# A minibinder on the hydrophobic face of a polyketide cyclase

The binder covers a largely hydrophobic surface on its target, a polyketide cyclase from Oscillatoriaceae. A helical stretch rich in aromatic side chains supplies most of the site, together with a neighbouring patch of strand and loop.

Target sequence: MQFESTIVVNVQPENIFNIYSHVEHWSEWDPDTISAHIHGDFTPNTVIDLQPQTGGHVKIRIVEVTNNQSFITESRLVFCAIRFEHLLQPLEEQTLVTHRMIFSGLFKLFFYFILGNQLKKALPQTLSALKQFAEHGLIDCGDSKIK

Starting sequence of the 94-residue minibinder: SFEVDNYTPEEMDEVRKRFVSEYKEAIKMLKKYKKDGGADSPEGRAEFEFFKLVLKKGRKKFFKKFKKKNKNNPKLIAKAKKNMKELAKLLAKL

Co-folded model of the target and the binder:
């Protein structure tokens, strides 16, 4: 069972991957992230402590990193696994960004009924926020206060 | 997946039966987990309680959607309501 959203962002993949790799700054642009703390390098097997906007604190593990192309995290529970794929495909001066959430194992049906409508809205909103931050946040210091 | 927008009444009845079957299978897995001592540690207990909550919330959301999709079929809704009460009793026994 999966949920997926895609957006075109007017920057190169390197710019977006740099945003991904600064895990402790995710709360600055991602409306679904209250806080995120990385326990090591942005490499496979590193754990991230995540406090999402809704739900409780979760631990996610980086399972794959391909520089400027993708990173994948996984949260494993006793009866299910939740995989989150972040994919970057270059389109000349732009990037096609895909966020894909995959539920596997037992209980995925019940997660569908609890989270399905929420995720269908949240994935595009996170991508729109990423686009806005990538295209304006670094250049303008975001829409930030000039001090 | 449970995309039901174009389903016939017969297909909706099969969706009901499948949901009930999968719910009962999940109950069996939680019973086994507890019986095998998985819930004896604080971490295992927390996971056990979390999945009980997932079953409770998932059942409630399923029935709400099922009623909305079948509002013109009170017989089918009555079958589903009876099932939801049975499943609630099974969950409460964990």
């Amino acid at each position: 069972m999966q949920f997926e959203s895609t957006i075109v962002v007017n920057v190169q993949p390197e710019n977006i991957f740099n945003i991904y790799s600064h895990v402790e700054h995710w709360s600055e642009w991602d409306p679904d992230t209250i806080s995120a703390h990385i326990h090591g390098d942005f490499t496979p097997n590193t754990v991230i402590d995540l406090q999402p906007q809704t739900g409780g604190h979760v631990k996610i593990r980086i399972v794959e990193v391909t520089n400027n192309q993708s990173f994948i995290t996984e949260s494993r529970l006793v009866f299910c696994a939740i995989r989150f794929e972040h994919l970057l495909q270059p389109l000349e001066e732009q990037t096609l960004v895909t966020h894909r959430m995959i539920f596997s194992g037992l209980f995925k049906l019940f997660f569908y009924f609890i989270l399905g409508n929420q995720l269908k809205k949240a994935l595009p909103q996170t991508l729109s926020a990423l686009k806005q931050f990538a295209e304006h946040g670094l250049i303008d210091c975001g829409d930030s206060k000039i001090k | 997946s449970f995309e039901v927008d174009n389903y016939t009444p017969e297909e909706m009845d099969e969706v009901r039966k499948r949901f009930v079957s999968e719910y009962k299978e999940a109950i069996k897995m939680l019973k086994k987990y507890k019986k095998d001592g998985g819930a004896d540690s604080p971490e295992g207990r927390a996971e056990f309680e979390f999945f009980k909550l997932v079953l409770k919330k998932g059942r409630k959301k399923f029935f709400k959607k099922f009623k909305k999709k079948n509002k013109n079929n009170p017989k089918l809704i009555a079958k589903a309501k009876k099932n939801m009460k049975e499943l609630a009793k099974l969950l409460a026994k964990l």

Every structure and every effect on binding described here comes from computation, with no experiment behind it. Each candidate is made from the incumbent, the best design so far, and compared with it. Substitutions always refer to the binder.

## Candidate 1: M29L

With M29L, in helix 1, predicted binding comes out weaker than for the starting design. Neither version can be placed reliably on the target, so contacts cannot tell us why branched leucine fares worse than flexible methionine. The starting design remains the incumbent.

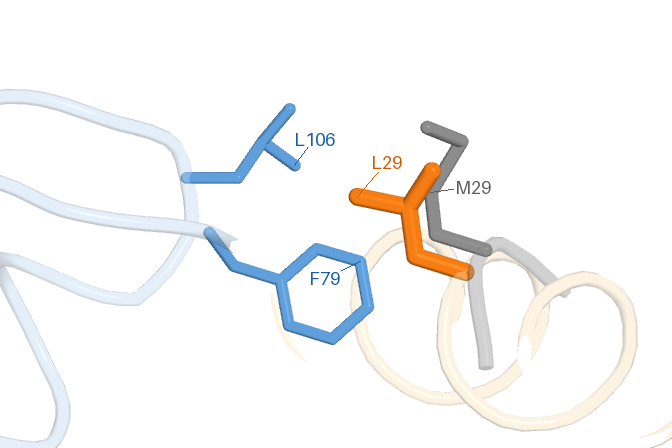
M29L is shown with the old side chain in gray, the new one in orange, and target residues F79 and L106 in blue. In every panel, a dashed line is a polar contact in that particular model; a bond that most other predictions lack is treated as absent in the text.

## Candidate 2: F50I

Relative to the incumbent, F50I in helix 2 makes the design a poorer predicted binder. Replacing an aromatic ring with a smaller, branched group may cost packing surface, but both complexes are too uncertain to confirm this. F50 stays.

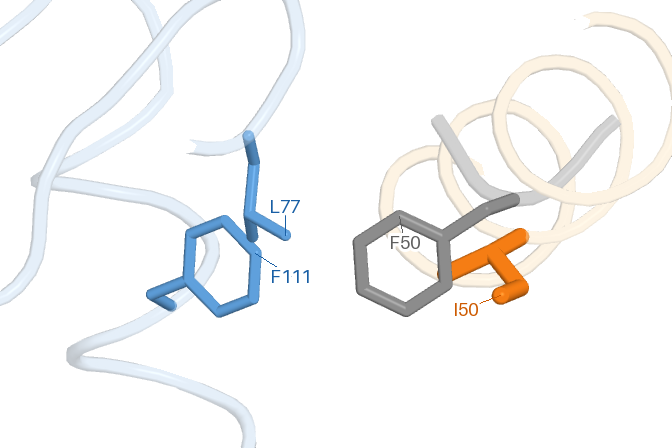
F50I is shown with target residues L77 and F111.

## Candidate 3: M29E

For M29E, the prediction is that binding goes up. The binder now has a well-defined position, with E29 of helix 1 resting against target F79 and L106.

Glutamate can pack through its methylene groups while leaving its charged tip in water. Since leucine fares worse here, a polar tip may suit this position, although the uncertain starting complex prevents a direct comparison. M29E is carried forward.

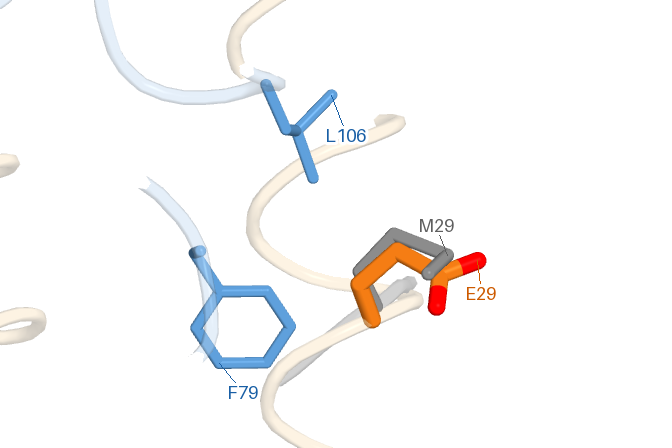
M29E is shown with target residues F79 and L106.

## Candidate 4: V54L

The V54L candidate is predicted to bind far more loosely than the incumbent. V54, in helix 2, nestles against target F107, F111 and I114, whereas leucine leaves the binder's placement uncertain. Both side chains are hydrophobic, so the likely problem is shape: leucine reaches farther and may crowd a space that valine already fills. V54 is kept.

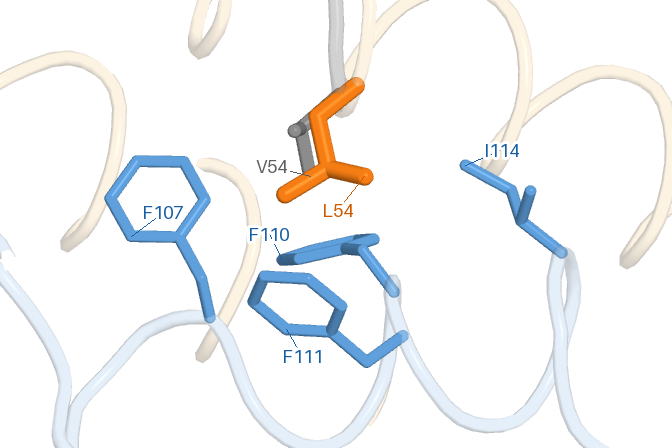
V54L is shown with target residues F107, F110, F111 and I114.

## Candidate 5: F62L

When F62L is introduced into helix 2, the modelled complex is much tighter. Both side chains contact target F113, and the differences appear near the binder's N-terminus. Binder F2 and V4 gain backbone hydrogen bonds to target Y112, V4 also packs against that tyrosine, and F2 gives up its contact with F113.

The smaller leucine plausibly lets the N-terminal loop settle differently, which shows why it pays to look beyond the substituted residue. The incumbent now carries M29E/F62L.

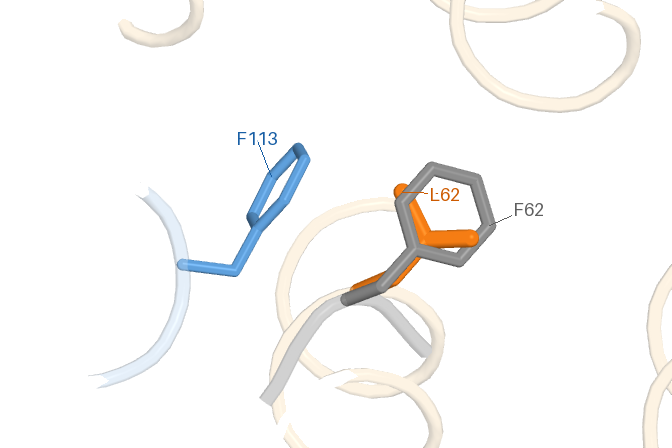
F62L is shown with target residue F113.

## Candidate 6: F51I

F51I is expected to weaken the complex greatly. From helix 2, F51 spans both parts of the target site, touching L77, V78, F79 and C80 as well as the helical F107 and F111. With isoleucine, no dependable arrangement emerges, perhaps because it is too short to bridge them. The substitution is dropped.

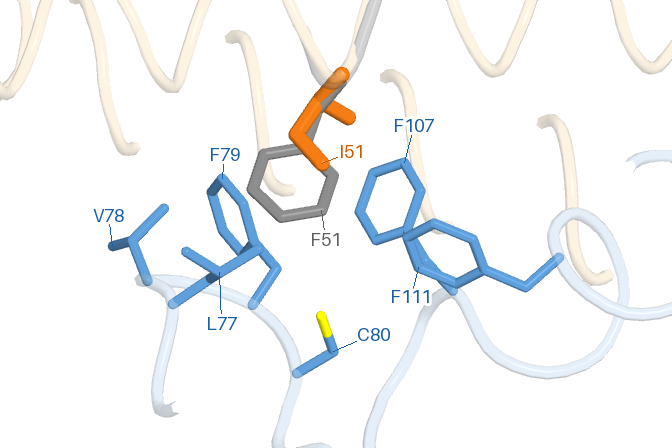
F51I is overlaid on the incumbent's pose, with target residues L77, V78, F79, C80, F107 and F111.

## Candidate 7: E3K

With E3K, in the N-terminal loop, computed binding is weaker than for the incumbent. E3 forms a salt bridge with target K120, while lysine only grazes target Y112. Binder M12 and R18 also lose their respective contacts with target F113 and L109. Reversing the charge probably removes an attraction that helps hold the loop in place, and E3 stays.

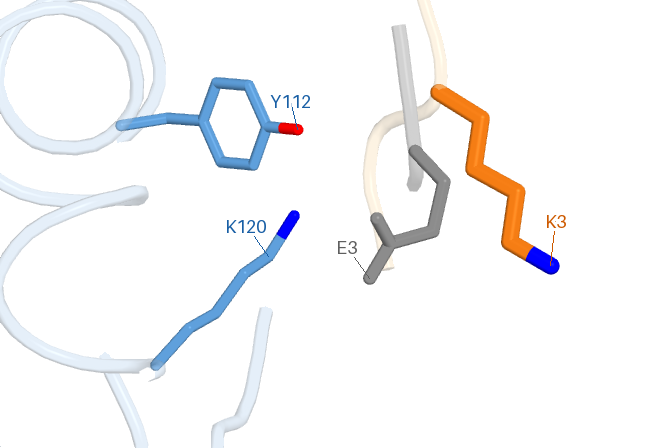
E3K is shown with target residues Y112 and K120.

## Candidate 8: F51L

Compared with the incumbent, F51L gives a poorer predicted binder. Leucine still reaches target F79 and F107 but loses L77, V78, C80 and F111, and binder E22 parts from target L109. The penalty is milder than with isoleucine, yet neither aliphatic side chain appears to replace the broad ring. F51 is retained.

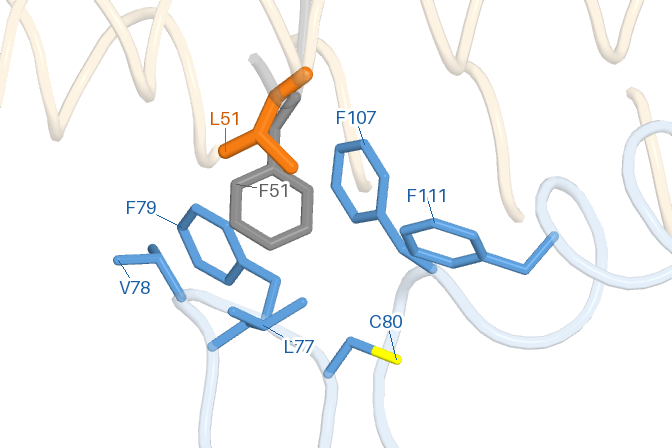
F51L is shown with target residues L77, V78, F79, C80, F107 and F111.

## Candidate 9: L62E

For L62E, predicted binding is sharply down. L62 lies against target F113, and with glutamate in its place the model cannot position the binder with confidence. Moving a carboxylate out of water and into nonpolar surroundings is costly, which may explain the result. The incumbent keeps L62.

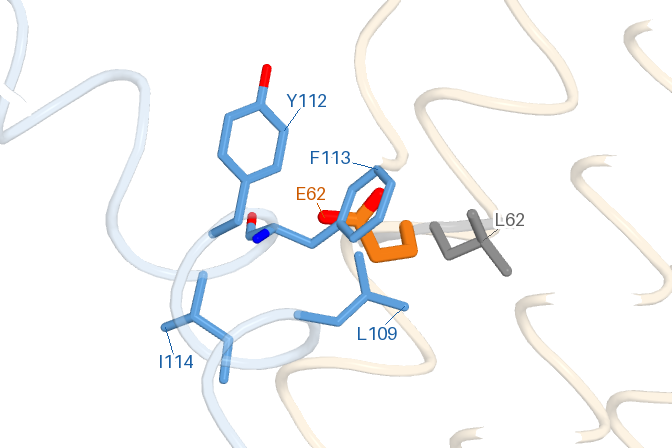
L62E is overlaid on the incumbent's pose, with target residues L109, Y112, F113 and I114.

## Candidate 10: F2E

The F2E candidate is predicted to bind more loosely than the incumbent. This loop position keeps its backbone hydrogen bond to target Y112, but the ring's packing against target L109 and Y112 disappears. Binder E25 also loses touch with target L106. The backbone bond seems to be only part of what position 2 contributes, and F2 stays.

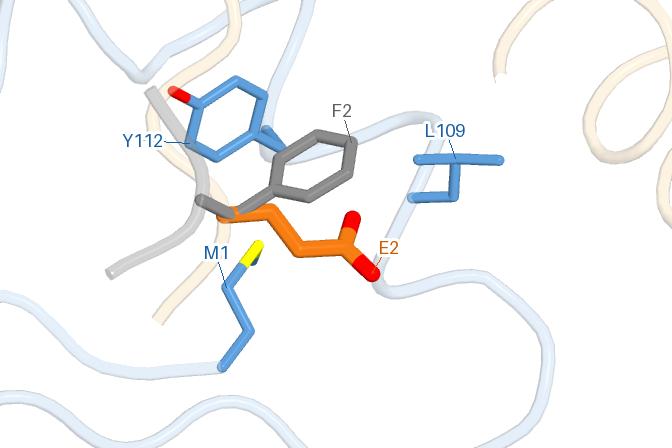
F2E is shown with target residues M1, L109 and Y112.

## Candidate 11: F2L

When F2L is introduced, the modelled complex is weaker. Leucine preserves both the packing against target L109 and Y112 and the backbone hydrogen bond. The losses lie elsewhere: binder V4, M12 and R18 no longer pack against target Y112, F113 and L109, respectively. The local contacts do not explain the result, though the larger ring may help seat the surrounding structure. The incumbent is unchanged.

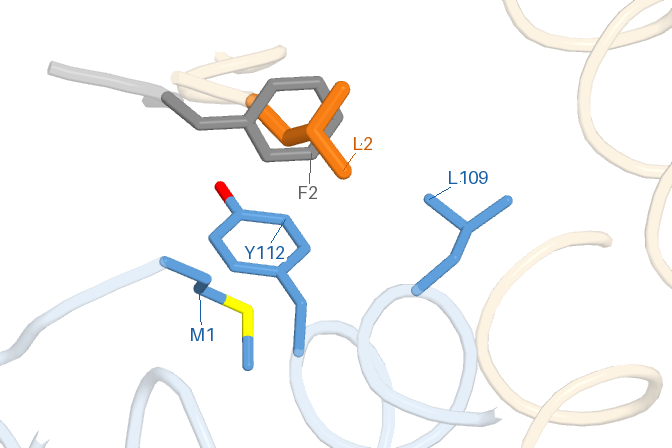
F2L is shown with target residues M1, L109 and Y112.

## Candidate 12: K65L

K65L, in helix 2, is expected to weaken the complex. Either side chain contacts target F113, but with leucine, binder V4 loses its backbone hydrogen bond to target Y112. Lysine's long hydrocarbon stem already offers nonpolar surface, so leucine may add little while disturbing the N-terminal loop. K65 is kept.

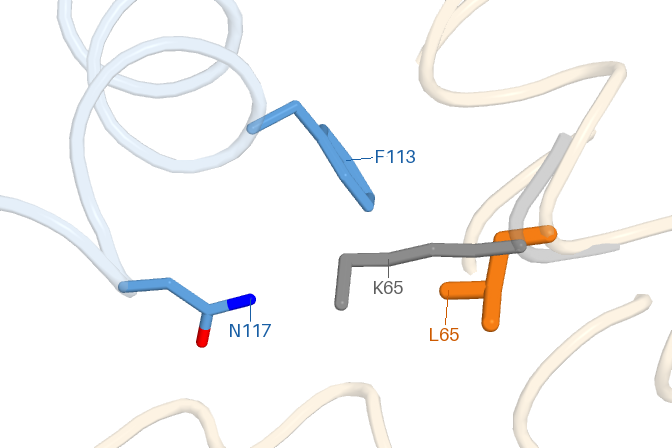
K65L is shown with target residues F113 and N117.

## Candidate 13: E47W

With E47W, predicted binding comes out far weaker than for the incumbent. E47, in helix 2, touches target L77 and V78 and forms a hydrogen bond to the V78 backbone. Tryptophan keeps the packing but loses the bond, while binder M12 and R18 separate from target F113 and L109. Extra bulk apparently cannot make up for a well-placed polar interaction. E47 stays.

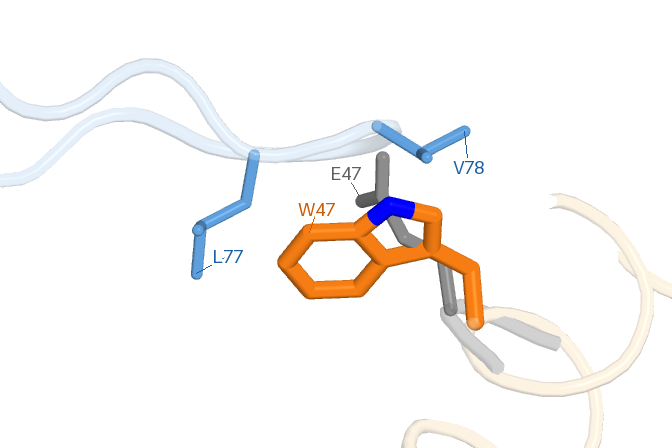
E47W is shown with target residues L77 and V78.

## Candidate 14: A26V/Y33V

Relative to the incumbent, A26V/Y33V in helix 1 makes a much poorer predicted binder. A26 fits against target L106, F107 and F110, and Y33 covers target V78 and F79. The double substitution yields no trustworthy placement.

Valine could be too large at position 26, too small at position 33, or both, and it also favors helices less than alanine does. Because the substitutions arrive together, their effects cannot be separated. Neither is kept.

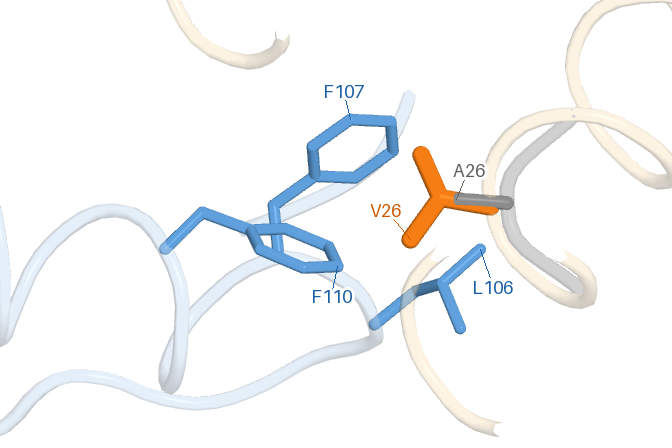
A26V is overlaid on the incumbent's pose, with target residues L106, F107 and F110.

## Candidate 15: E47I

For E47I, the prediction is a steep fall in binding. Isoleucine still touches target V78 but loses L77 and the hydrogen bond to the V78 backbone. Binder M12 and R18 again lose target F113 and L109. Two differently shaped hydrophobic replacements now share a large penalty, suggesting that the carboxylate's hydrogen bond matters. E47 is retained.

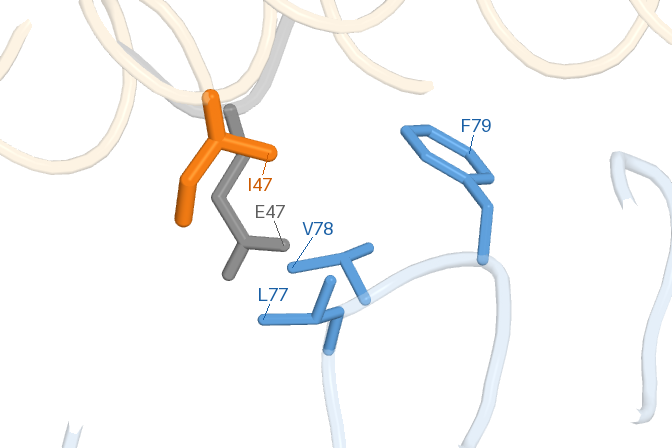
E47I is shown with target residues L77, V78 and F79.

## Candidate 16: E3D/K57E

The E3D/K57E candidate is predicted to bind more tightly than the incumbent. In the loop, the shorter D3 preserves the salt bridge to target K120. In helix 2, E57 lies against target I114, as lysine does.

Elsewhere, binder K65 gains a hydrogen bond to target N117. Against this, binder F2 loses its backbone bond to target Y112, and binder R18 approaches the similarly charged target K108. The new bond, or a more negative binder facing the target's lysines, may tip the balance, but neither substitution can be credited alone. Both are carried forward.

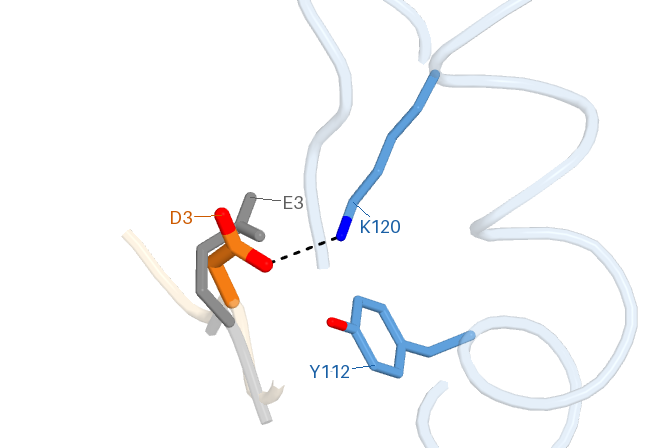
E3D is shown with target residues Y112 and K120.

## Candidate 17: F2E alongside D3 and E57

When F2E is introduced into this incumbent, the modelled complex is weaker. Glutamate makes a backbone hydrogen bond to target Y112 but gives up the ring's contacts with target M1, L109 and Y112. The salt bridge from binder D5 to target K120 and the bond from binder K65 to target N117 also vanish. Binder R18 moves away from target K108, but that relief is apparently too small to compensate. F2 stays.

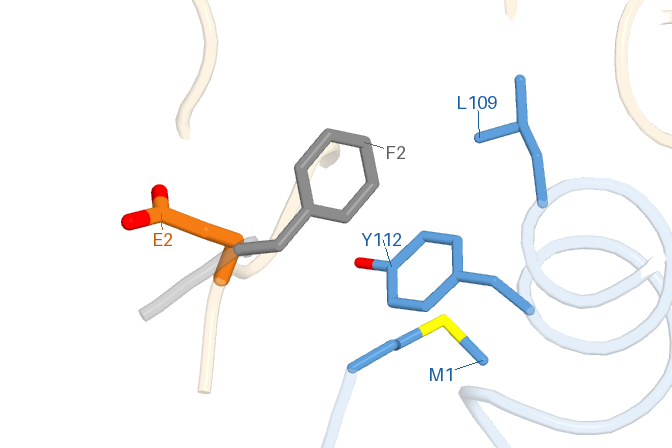
F2E is shown with target residues M1, L109 and Y112.

## What this target wants from a binder

The best design overall is candidate 16, which carries E3D/M29E/K57E/F62L and is predicted to bind far better than the starting design.

Final sequence: SFDVDNYTPEEMDEVRKRFVSEYKEAIKELKKYKKDGGADSPEGRAEFEFFKLVLKEGRKKLFKKFKKKNKNNPKLIAKAKKNMKELAKLLAKL

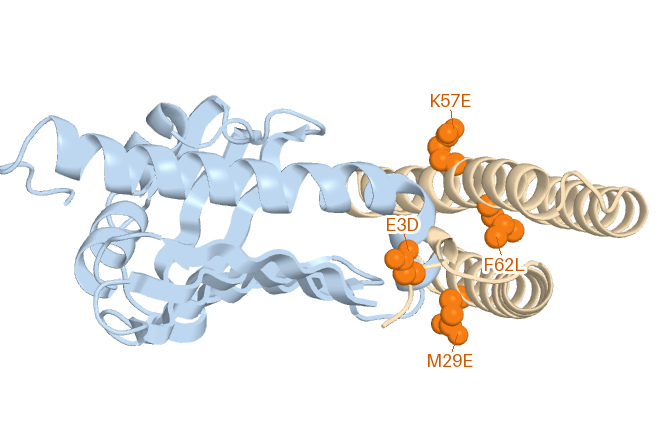
The whole final complex is shown with the target in pale blue, the binder in pale orange, and side chains that differ from the start as orange spheres.

The predictions favor a hydrophobic centre with carefully matched side-chain sizes. On binder helix 2, aromatic F51 bridges the two parts of the site, compact V54 fits against target F107, F111 and I114, and leucine at 62 does better beside target F113 than phenylalanine or glutamate. Helix 1 extends the contact surface through residues including F19, A26, L30 and Y33, although none of these four is varied alone.

Around that centre, the predictions favor specific polar partners: glutamate at 47 for the target's V78 backbone, an acidic residue at 3 for target K120, and lysine at 65 beside target F113 and N117. They also prefer glutamate at 29 and phenylalanine at 2, with binder V4 hydrogen-bonded to target Y112. Support for E57 comes only in combination with D3.

They disfavor enlarging V54, trading the rings at 2 and 51 for smaller side chains, reversing the charge at 3, and placing a carboxylate at 2 or 62. Even on this greasy surface, the hydrophobic replacements tried for E47 and K65 lower predicted binding.